Client: The target is a DUF3102 domain-containing protein from Hyphomicrobiales: MQLAAESIIEVGRELIEQQASLGRGSFLAWIEAEFSMSQRTAYNFMAVHKKFGNKVATVASLPPTALYALAAPSTPDSIREELVAKMATSWQTASPRRPLSPLAAQSERYSE

The starting nanobody is: QVQLVESGGGLVQAGGSLRLSCAASGSTFRPYTMGWYRQAPGKQREVVATSKDPSRTFYADSVKGRFTISRDNDKNTVDLQMNNLKPEDTADYYCRAYILTSSGRLYSYWGQGTQVTVSS

Co-folded model of the target and the binder:
């Protein structure tokens, strides 16, 4: 069974490919018929593929709502990277590292 | 767990007709969207027609009015009636069954394809 993140990324790739083939009006009709999805959901899937298509393992365990939020065009790259880093850190079960403050955790200041 | 077998391809003159058939086994197709895709040499596979259920259908602009998809959930079959065929319809045609579940899981199955050649 495929994880939800993997499926969203795979569907997102297919949506991008078929959009190029079909043209806008036919694409919208197709996503309704094929996936029973709104235009907004389709663009969320496409955005997830664009942002995370080469990072599937990194985001595989994230729920769809988190993937949509992280991949949204309105989400700045620096915020996306900070939130992904916090989520990765929160998976550790050993002694908690000292809580990351939003200021100390902002990797954009140390993007090296 | 869904196995798809296409049939009905062949060589036909432009303006002619063919009927493609896809039979499925393994489990019922009732929850799945059924579709026909095609791929010409050197091109990406593209959707031709889909049927979410017997009354909800989609057709690519290039085939509207010429092709008709029909679905029989009791027989687990989906057919594509192709009329007024043109050389540009020449391609391998693939049957597809798929569902994107409410939990976000994709289950997608493809047949092995059937070749349609339209001579001018």
């Amino acid at each position: 069974m495929q994880l939800a993140a993997e499926s969203i990324i795979e569907v997102g790739r297919e949506l991008i490919e078929q959009q190029a083939s079909l043209g806008r009006g036919s694409f919208l009709a197709w996503i309704e018929a094929e996936f029973s999805m709104s235009q907004r959901t389709a663009y969320n899937f496409m955005a997830v593929h664009k942002k995370f298509g080469n990072k599937v393992a990194t985001v595989a365990s994230l729920p769809p709502t988190a993937l949509y939020a992280l991949a949204a065009p309105s989400t700045p790259d620096s915020i996306r990277e900070e939130l992904v880093a916090k989520m990765a850190t929160s998976w550790q079960t050993a002694s908690p590292r000292r809580p990351l403050s939003p200021l100390a955790a902002q990797s954009e200041r140390y993007s090296e | 767990q869904v196995q798809l077998v296409e049939s009905g391809g062949g060589l036909v003159q432009a303006g002619g007709s063919l009927r493609l058939s896809c039979a499925a086994s393994g489990s019922t197709f009732r929850p799945y969207t059924m579709g026909w895709y095609r791929q010409a040499p050197g091109k990406q596979r593209e959707v031709v027609a889909t049927s979410k259920d017997p009354s909800r259908t989609f057709y690519a602009d290039s085939v509207k009015g010429r092709f008709t998809i029909s679905r029989d959930n009791d027989k687990n079959t989906v057919d594509l009636q192709m009329n007024n065929l043109k050389p540009e319809d020449t391609a391998d045609y693939y049957c597809r069954a798929y569902i994107l579940t409410s939990s976000g899981r994709l289950y997608s199955y493809w047949g092995q394809g059937t070749q349609v050649t339209v001579s001018s």

All structures, and all verdicts on whether a mutation strengthens, weakens or preserves binding, are computed rather than measured.

Numbering along each chain, take G to Q at position 104 and R to Y at position 105, in the binder's CDR3. G104 only grazes the target's A4 and S7, while R105 lies against M1, Q2 and L3. Does the pair help or hurt?

Consultant: It is predicted to help, and becomes the baseline. Q104 reaches the target's I8, F45 and P64, and Y105 meets its L3, A4 and R97 to P99. Covering more hydrophobic surface may explain the gain, though neither mutation can be credited alone.

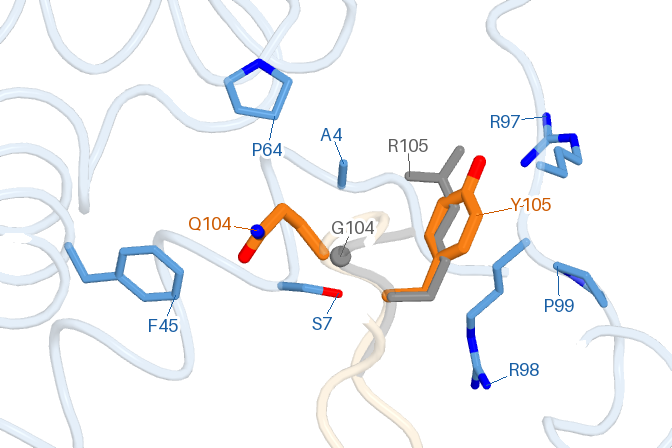
G to Q at position 104 and R to Y at position 105 near target F45, P64 and R97, with the old binder overlaid on the new pose (old side chains gray, new orange, target blue). In every panel, a dashed line is a polar contact in that particular model; some don't hold up in repeat predictions, and the text doesn't count them.

Client: Consider S to Y at position 27, in CDR1, and T to I at position 101, in CDR3. Neither old residue keeps a steady target contact. Do these weaken the interaction?

Consultant: Yes, the predicted interaction is far weaker, with no reliable bound arrangement. The contacts don't explain it; perhaps the bulkier side chains disturb the loops.

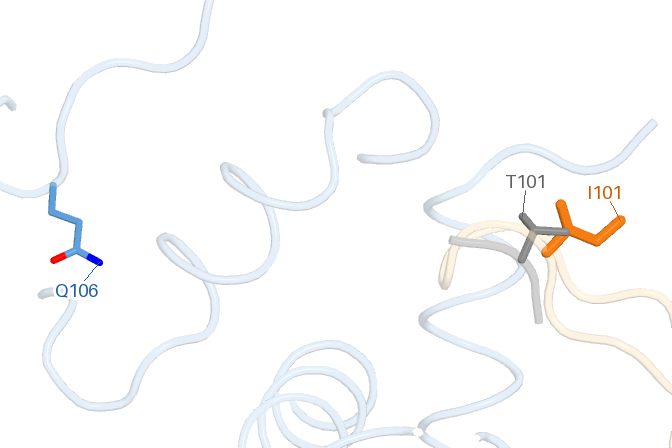
T to I at position 101, beside target Q106.

Client: How does binding shift with T to S at position 101 and Q to G at position 104? T101 has no lasting partner, and Q104 sits against the target's I8, F45 and P64.

Consultant: It shifts downward in the prediction, and the binder repositions. S101 still has no partner, while G104 makes backbone hydrogen bonds to the target's A4 and S7. These probably don't replace the glutamine's packing, though the serine may also contribute.

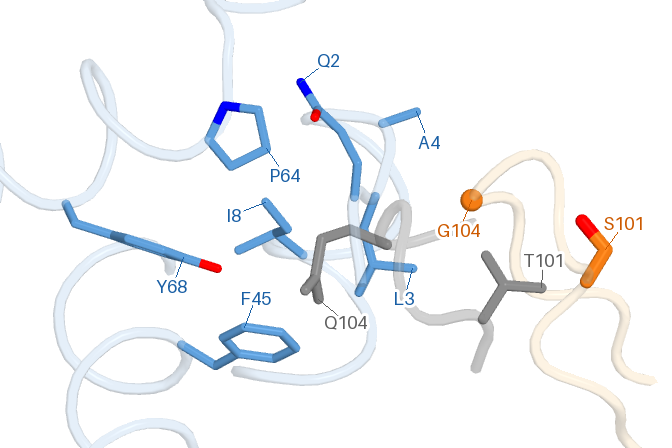
Q to G at position 104 and T to S at position 101, with target A4, I8, F45 and P64.

Client: Up, down or flat for K to V at position 52, in CDR2, with Y to N at position 105? K52 hydrogen-bonds to the target's S36, and Y105 contacts its L3, A4 and R97 to P99.

Consultant: Down, as modelled. V52 rests on the target's A33, and N105 touches only M1. Either the lost hydrogen bond or the reduced packing could be responsible.

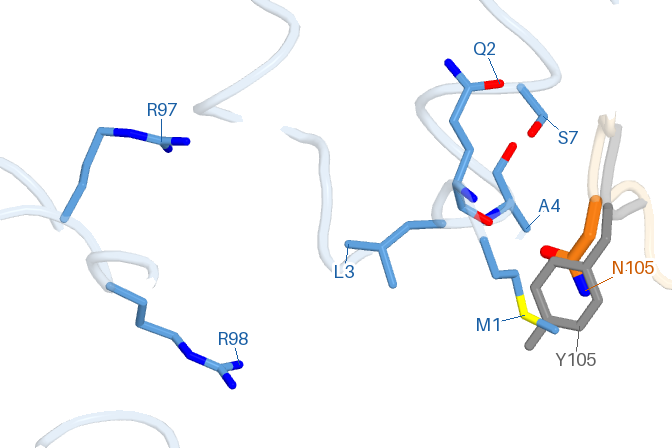
Y to N at position 105, near target M1, L3, A4 and R97.

Client: Take S to N at position 27 and Y to D at position 98, in CDR3. S27 has no steady contact; the binder's Y98 hydrogen-bonds to the target's E34 and leans on F35. Does this bind more tightly than the baseline?

Consultant: No, it is expected to bind far less tightly, and no convincing complex emerges. Aspartate would put a negative charge beside E34, so repulsion is plausible, although N27 isn't ruled out.

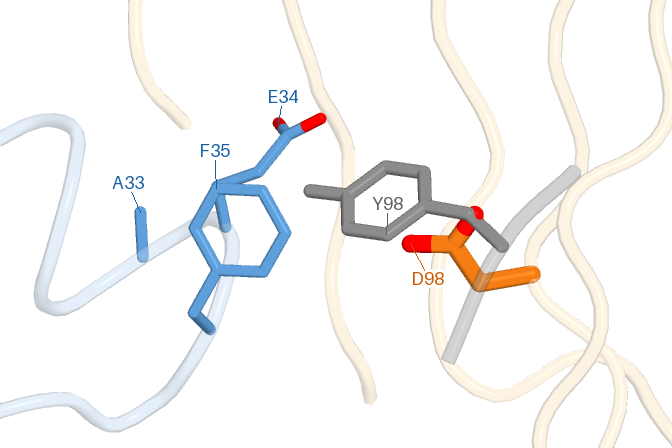
Y to D at position 98, overlaid on the earlier pose beside target E34 and F35.

Client: Is R to E at position 96 with L to S at position 106 an improvement? In CDR3, R96 forms salt bridges with the target's E14 and E34, and L106 packs against its S7, E10 and V11.

Consultant: No, a large predicted regression, without a dependable pose. Glutamate would face two like charges, and serine would offer little of leucine's hydrophobic surface. Either could be costly.

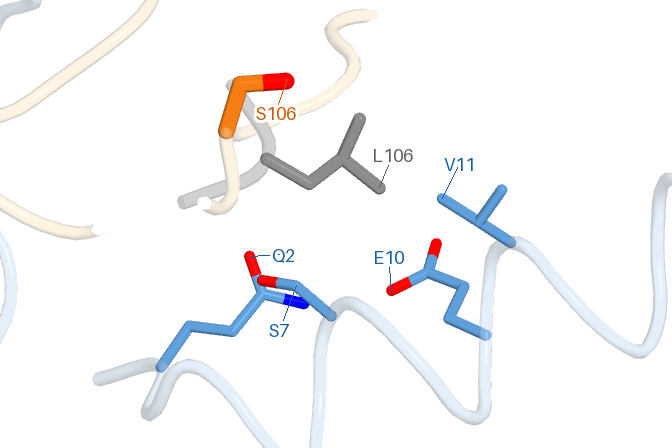
L to S at position 106, overlaid on the earlier pose near target S7, E10 and V11.

Client: Does Y to R at position 98 with Y to R at position 105 help or hurt? The first tyrosine contacts the target's E34 and F35, the second its L3, A4 and R97 to P99.

Consultant: It helps, by prediction, and both mutations enter the baseline. The binder's R98 forms salt bridges with the target's E14 and E34 and still meets F35, while R105 touches M1. Positive charge may suit this acidic patch, but the two effects aren't separated.

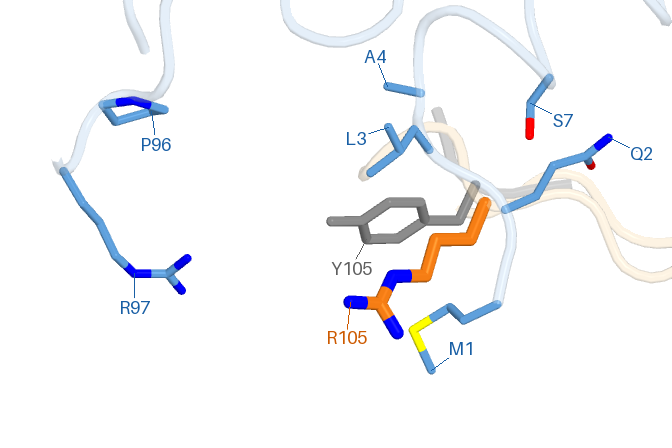
Y to R at position 105, near target M1, Q2, L3 and A4.

Client: Does R to A at position 98 weaken the interaction? That arginine pairs with the target's E14 and E34 and lies against F35.

Consultant: No, the predicted interaction tightens greatly, making this the baseline. A98 only brushes E34, but the binder's R96 gains a salt bridge to E34, and its framework Y37 gains a hydrogen bond to the target's W30. My inference is that a small, neutral residue leaves R96 room to engage the glutamates. The salt bridges from position 98 appear dispensable.

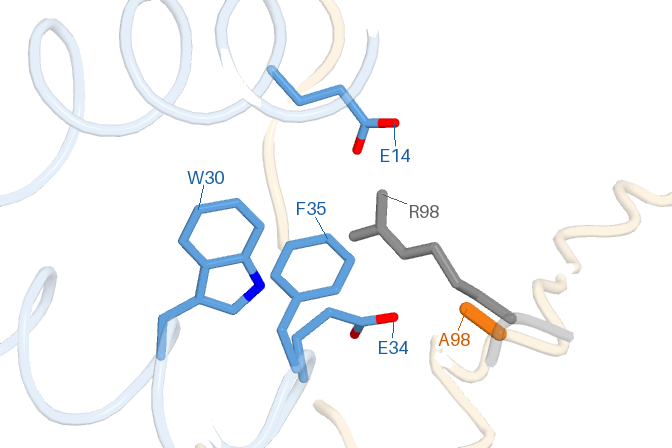
R to A at position 98, with target E14, W30, E34 and F35.

Client: How does binding shift with S to N at position 103 and R to Y at position 105? In CDR3, S103 skims the target's A4, while R105 touches M1 and hydrogen-bonds to the backbone of Q2.

Consultant: Computed binding hardly shifts, so the baseline stays. N103 remains marginal, and Y105 contacts the target's A4 and P96 to P99. Position 105 seems able to trade one set of partners for another without net benefit.

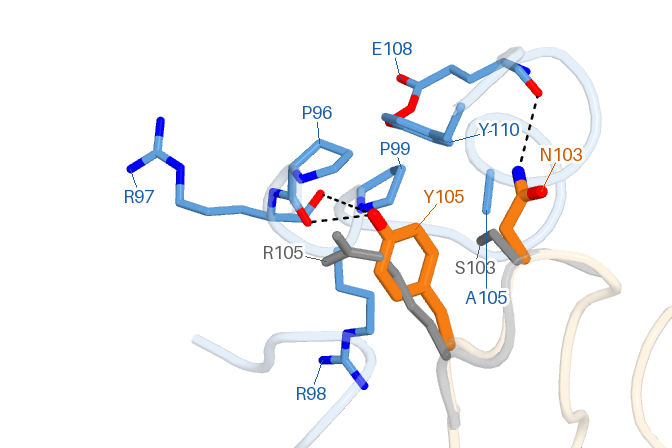
S to N at position 103 and R to Y at position 105 near target P96 to P99, with the old binder overlaid on the new pose.

Client: Up, down or flat for R to F at position 96? The arginine bridges the target's E14 and E34.

Consultant: Sharply down in the prediction, with no credible docking. This lone mutation shows that position 96 matters. Phenylalanine offers neither charge nor hydrogen bonds, so it probably leaves both carboxylates poorly satisfied.

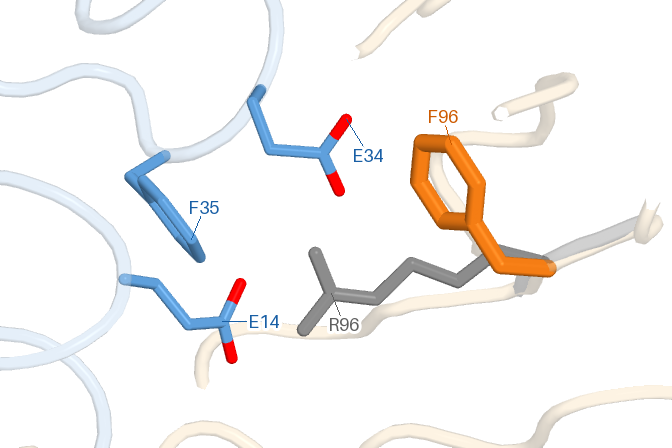
R to F at position 96, overlaid on the earlier pose with target E14, E34 and F35.

Client: Take L to W at position 100 and Y to V at position 107, both in CDR3. L100 packs against the target's F35 and F45, and Y107 against M1. Does this bind more tightly?

Consultant: No, far less tightly, as modelled. W100 keeps both phenylalanines and adds the target's V11, but V107 has no steady partner. The binder's Q104 also loses I8 and P64, and its L106 loses E10. Tryptophan may crowd its neighbours out of place, though the missing tyrosine could matter too.

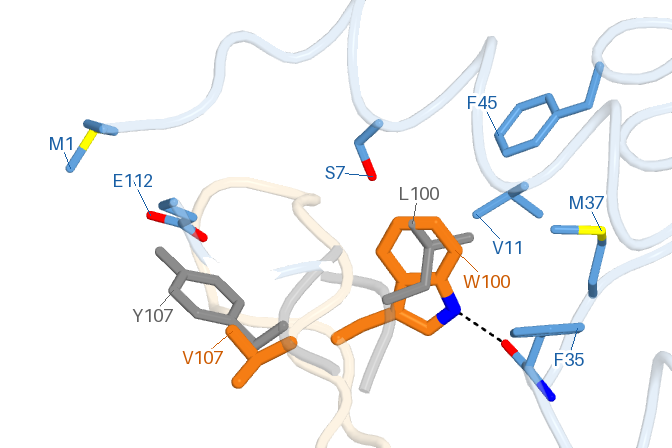
L to W at position 100 and Y to V at position 107, with target M1, V11, F35 and F45.

Client: Is F to P at position 58 with R to S at position 105 an improvement? F58, in CDR2, covers the target's S26, A29, W30 and A33, and R105 contacts M1 and Q2.

Consultant: No, a severe predicted regression, with no trustworthy pose. Proline cannot cover that helix face as phenylalanine does and may distort the binder's backbone. The serine's share is unknown.

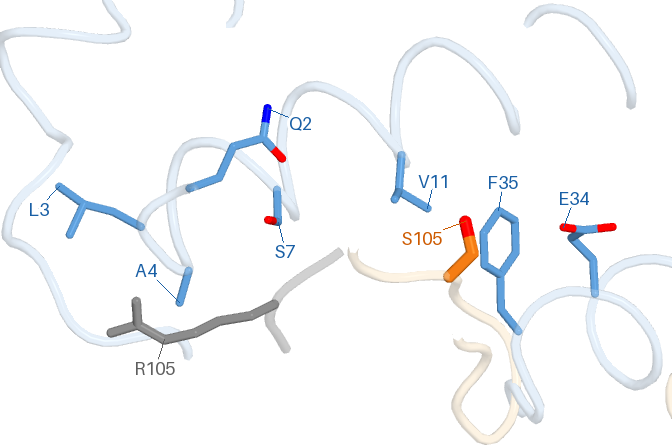
R to S at position 105, overlaid on the earlier pose near target Q2, L3 and A4.

Client: Does Q to N at position 104 with R to F at position 105 help or hurt? Q104 meets the target's I8, F45 and P64, and R105 its M1 and Q2.

Consultant: Neither, by prediction, and the baseline stands. N104 retains I8 and F45, while F105 lies against the target's L3, A4 and R97 to P99. The shorter amide apparently preserves enough packing, and the ring behaves much like tyrosine.

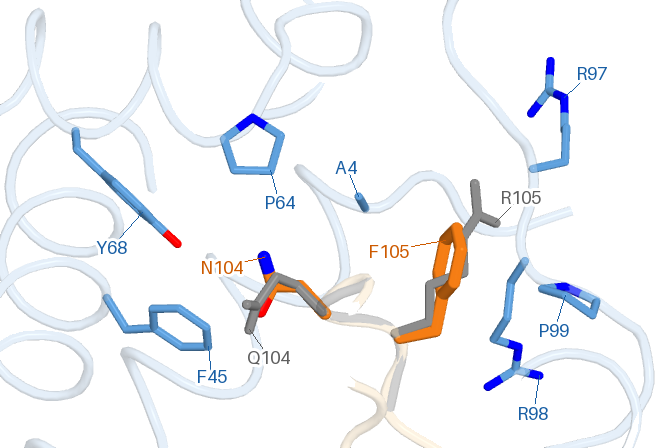
Q to N at position 104 and R to F at position 105 near target F45, P64 and R97, with the old binder overlaid on the new pose.

Client: Consider T to H at position 33, in CDR1, and R to K at position 96. T33 hydrogen-bonds to the backbone of the target's A33 and touches E34; R96 pairs with E14 and E34. Do these weaken the interaction?

Consultant: Yes, the predicted weakening is large. Yet K96 keeps both salt bridges, and H33 keeps threonine's contacts and adds a hydrogen bond to the target's S36. The contacts don't account for the drop. Lysine may lack arginine's broad hydrogen-bonding geometry, or histidine may fit poorly.

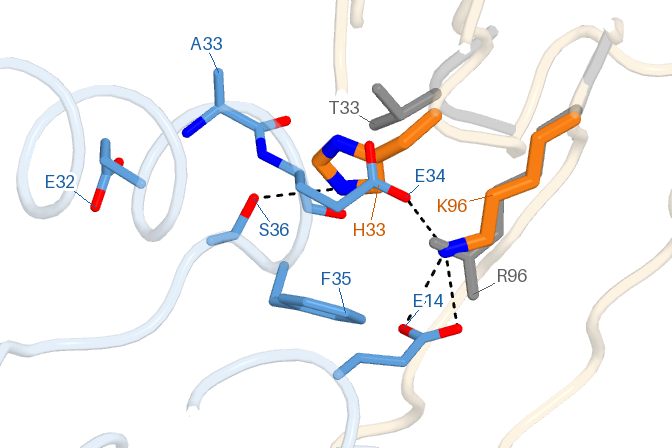
T to H at position 33 and R to K at position 96, with target E14, A33, E34 and S36.

Client: How does binding shift with R to H at position 96 and R to Y at position 105? The first arginine pairs with the target's E14 and E34, the second contacts M1 and Q2.

Consultant: It shifts far downward in the prediction, and the pose becomes uncertain. Tyrosine at 105 is tolerated in other designs, so suspicion falls on histidine, which is short and mostly uncharged.

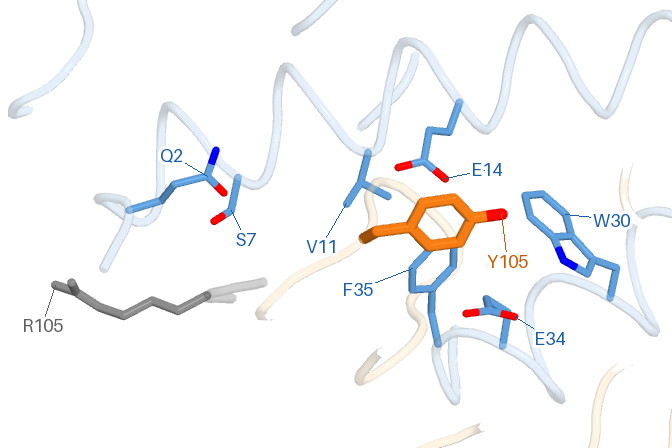
R to Y at position 105, overlaid on the earlier pose with target Q2, S7, E14 and E34.

Client: Up, down or flat for F to I at position 58 with R to Y at position 105? F58 spans the target's S26, A29, W30 and A33, and R105 touches M1 and Q2.

Consultant: Far down, as computed. I58 reaches only A29 and W30, while Y105 rests on the target's Q2, L3 and A4. The shorter, branched isoleucine is the likelier cause, since it covers less of the helix.

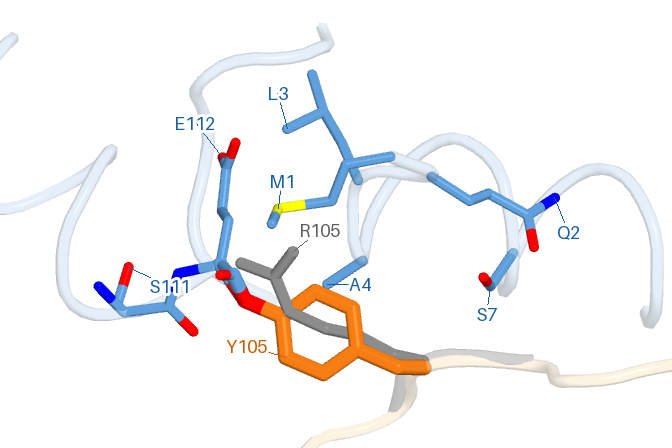
R to Y at position 105, beside target Q2, L3 and A4.

Client: Take F to W at position 58 and S to T at position 103. F58 lies on the target's S26, A29, W30 and A33, and S103 grazes A4. Does this bind more tightly?

Consultant: No, it is expected to bind about as tightly, leaving the baseline unchanged. W58 exchanges S26 for the target's L22, and T103 stays peripheral. A larger ring seems to fit without adding an advantage.

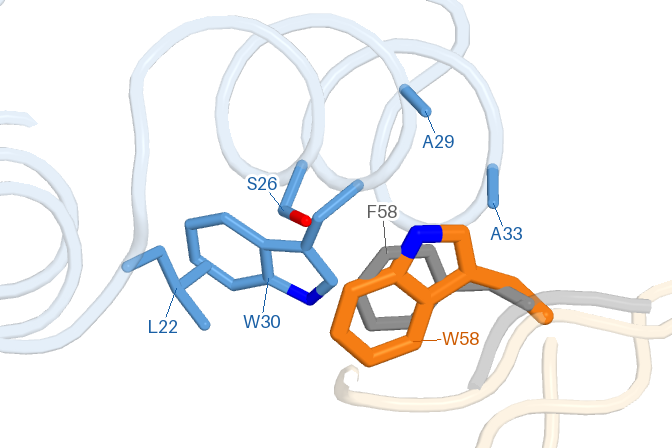
F to W at position 58, with target L22, A29, W30 and A33.

Client: Is F to I at position 58 with Y to M at position 107 an improvement? F58 covers the target's S26, A29, W30 and A33, and Y107 touches M1.

Consultant: No, a major predicted regression. I58 again reaches just A29 and W30, and M107 has no stable contact. Both isoleucine designs fare badly, which suggests insufficient coverage, though neither isolates that mutation.

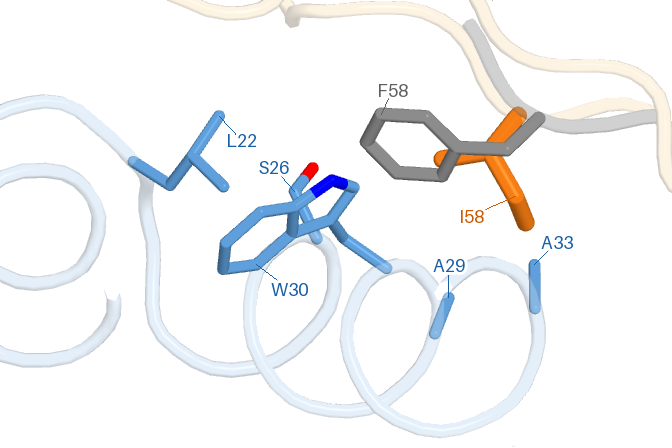
F to I at position 58, with target S26, A29, W30 and A33.

Client: Does F to M at position 58 help or hurt? The ring sits on the target's S26, A29, W30 and A33.

Consultant: Neither, in the prediction, so phenylalanine stays. M58 spreads across the target's L22, S26, A29 and W30. Hydrophobic reach seems to matter here more than aromaticity.

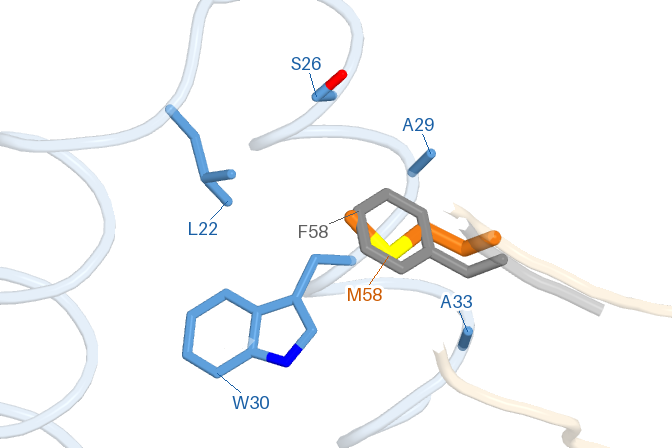
F to M at position 58, with target L22, S26, A29 and W30.

Client: Which design is best overall?

Consultant: The one that differs from the start by G to Q at position 104 and Y to A at position 98, with arginine back at 105. Its predicted binding is far better than the start's, and its modelled interface is confident: QVQLVESGGGLVQAGGSLRLSCAASGSTFRPYTMGWYRQAPGKQREVVATSKDPSRTFYADSVKGRFTISRDNDKNTVDLQMNNLKPEDTADYYCRAAILTSSQRLYSYWGQGTQVTVSS

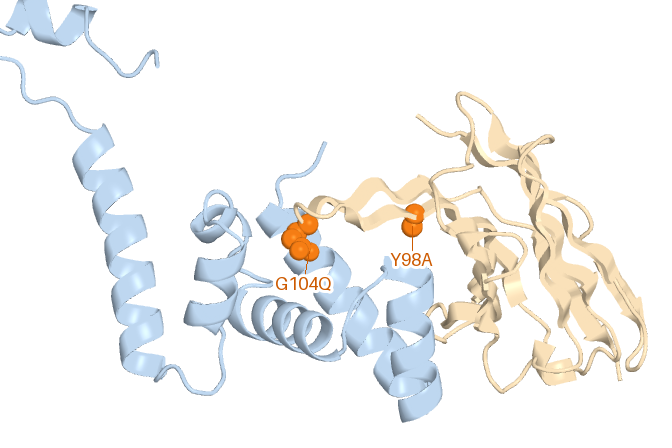
The whole final complex, with the target pale blue, the binder pale orange and the side chains that differ from the start as orange spheres.

Client: What does this target want from a binder?

Consultant: The predictions favor arginine at binder position 96, facing the target's E14 and E34, with small, neutral alanine nearby at 98. They favor a long or broad hydrophobic side chain at 58, such as phenylalanine, methionine or tryptophan, over the target helix around W30. Glutamine at 104, or possibly asparagine, suits the target's I8 and F45.

The best design also keeps L100 against the target's F35 and F45, L106 against V11, and Y107 against M1. Its framework residues Y37, R45, V47 and D61 hydrogen-bond to the target's Q18, S26, W30 and E34, though none is tested by mutation. Position 103 appears tolerant, and 105 accepts arginine or an aromatic ring.

The predictions argue against replacing R96. With less certainty, because these mutations come in pairs, they also disfavor acidic residues near the target's glutamates, proline or isoleucine at 58, tryptophan at 100, glycine at 104, and smaller side chains at 106 or 107.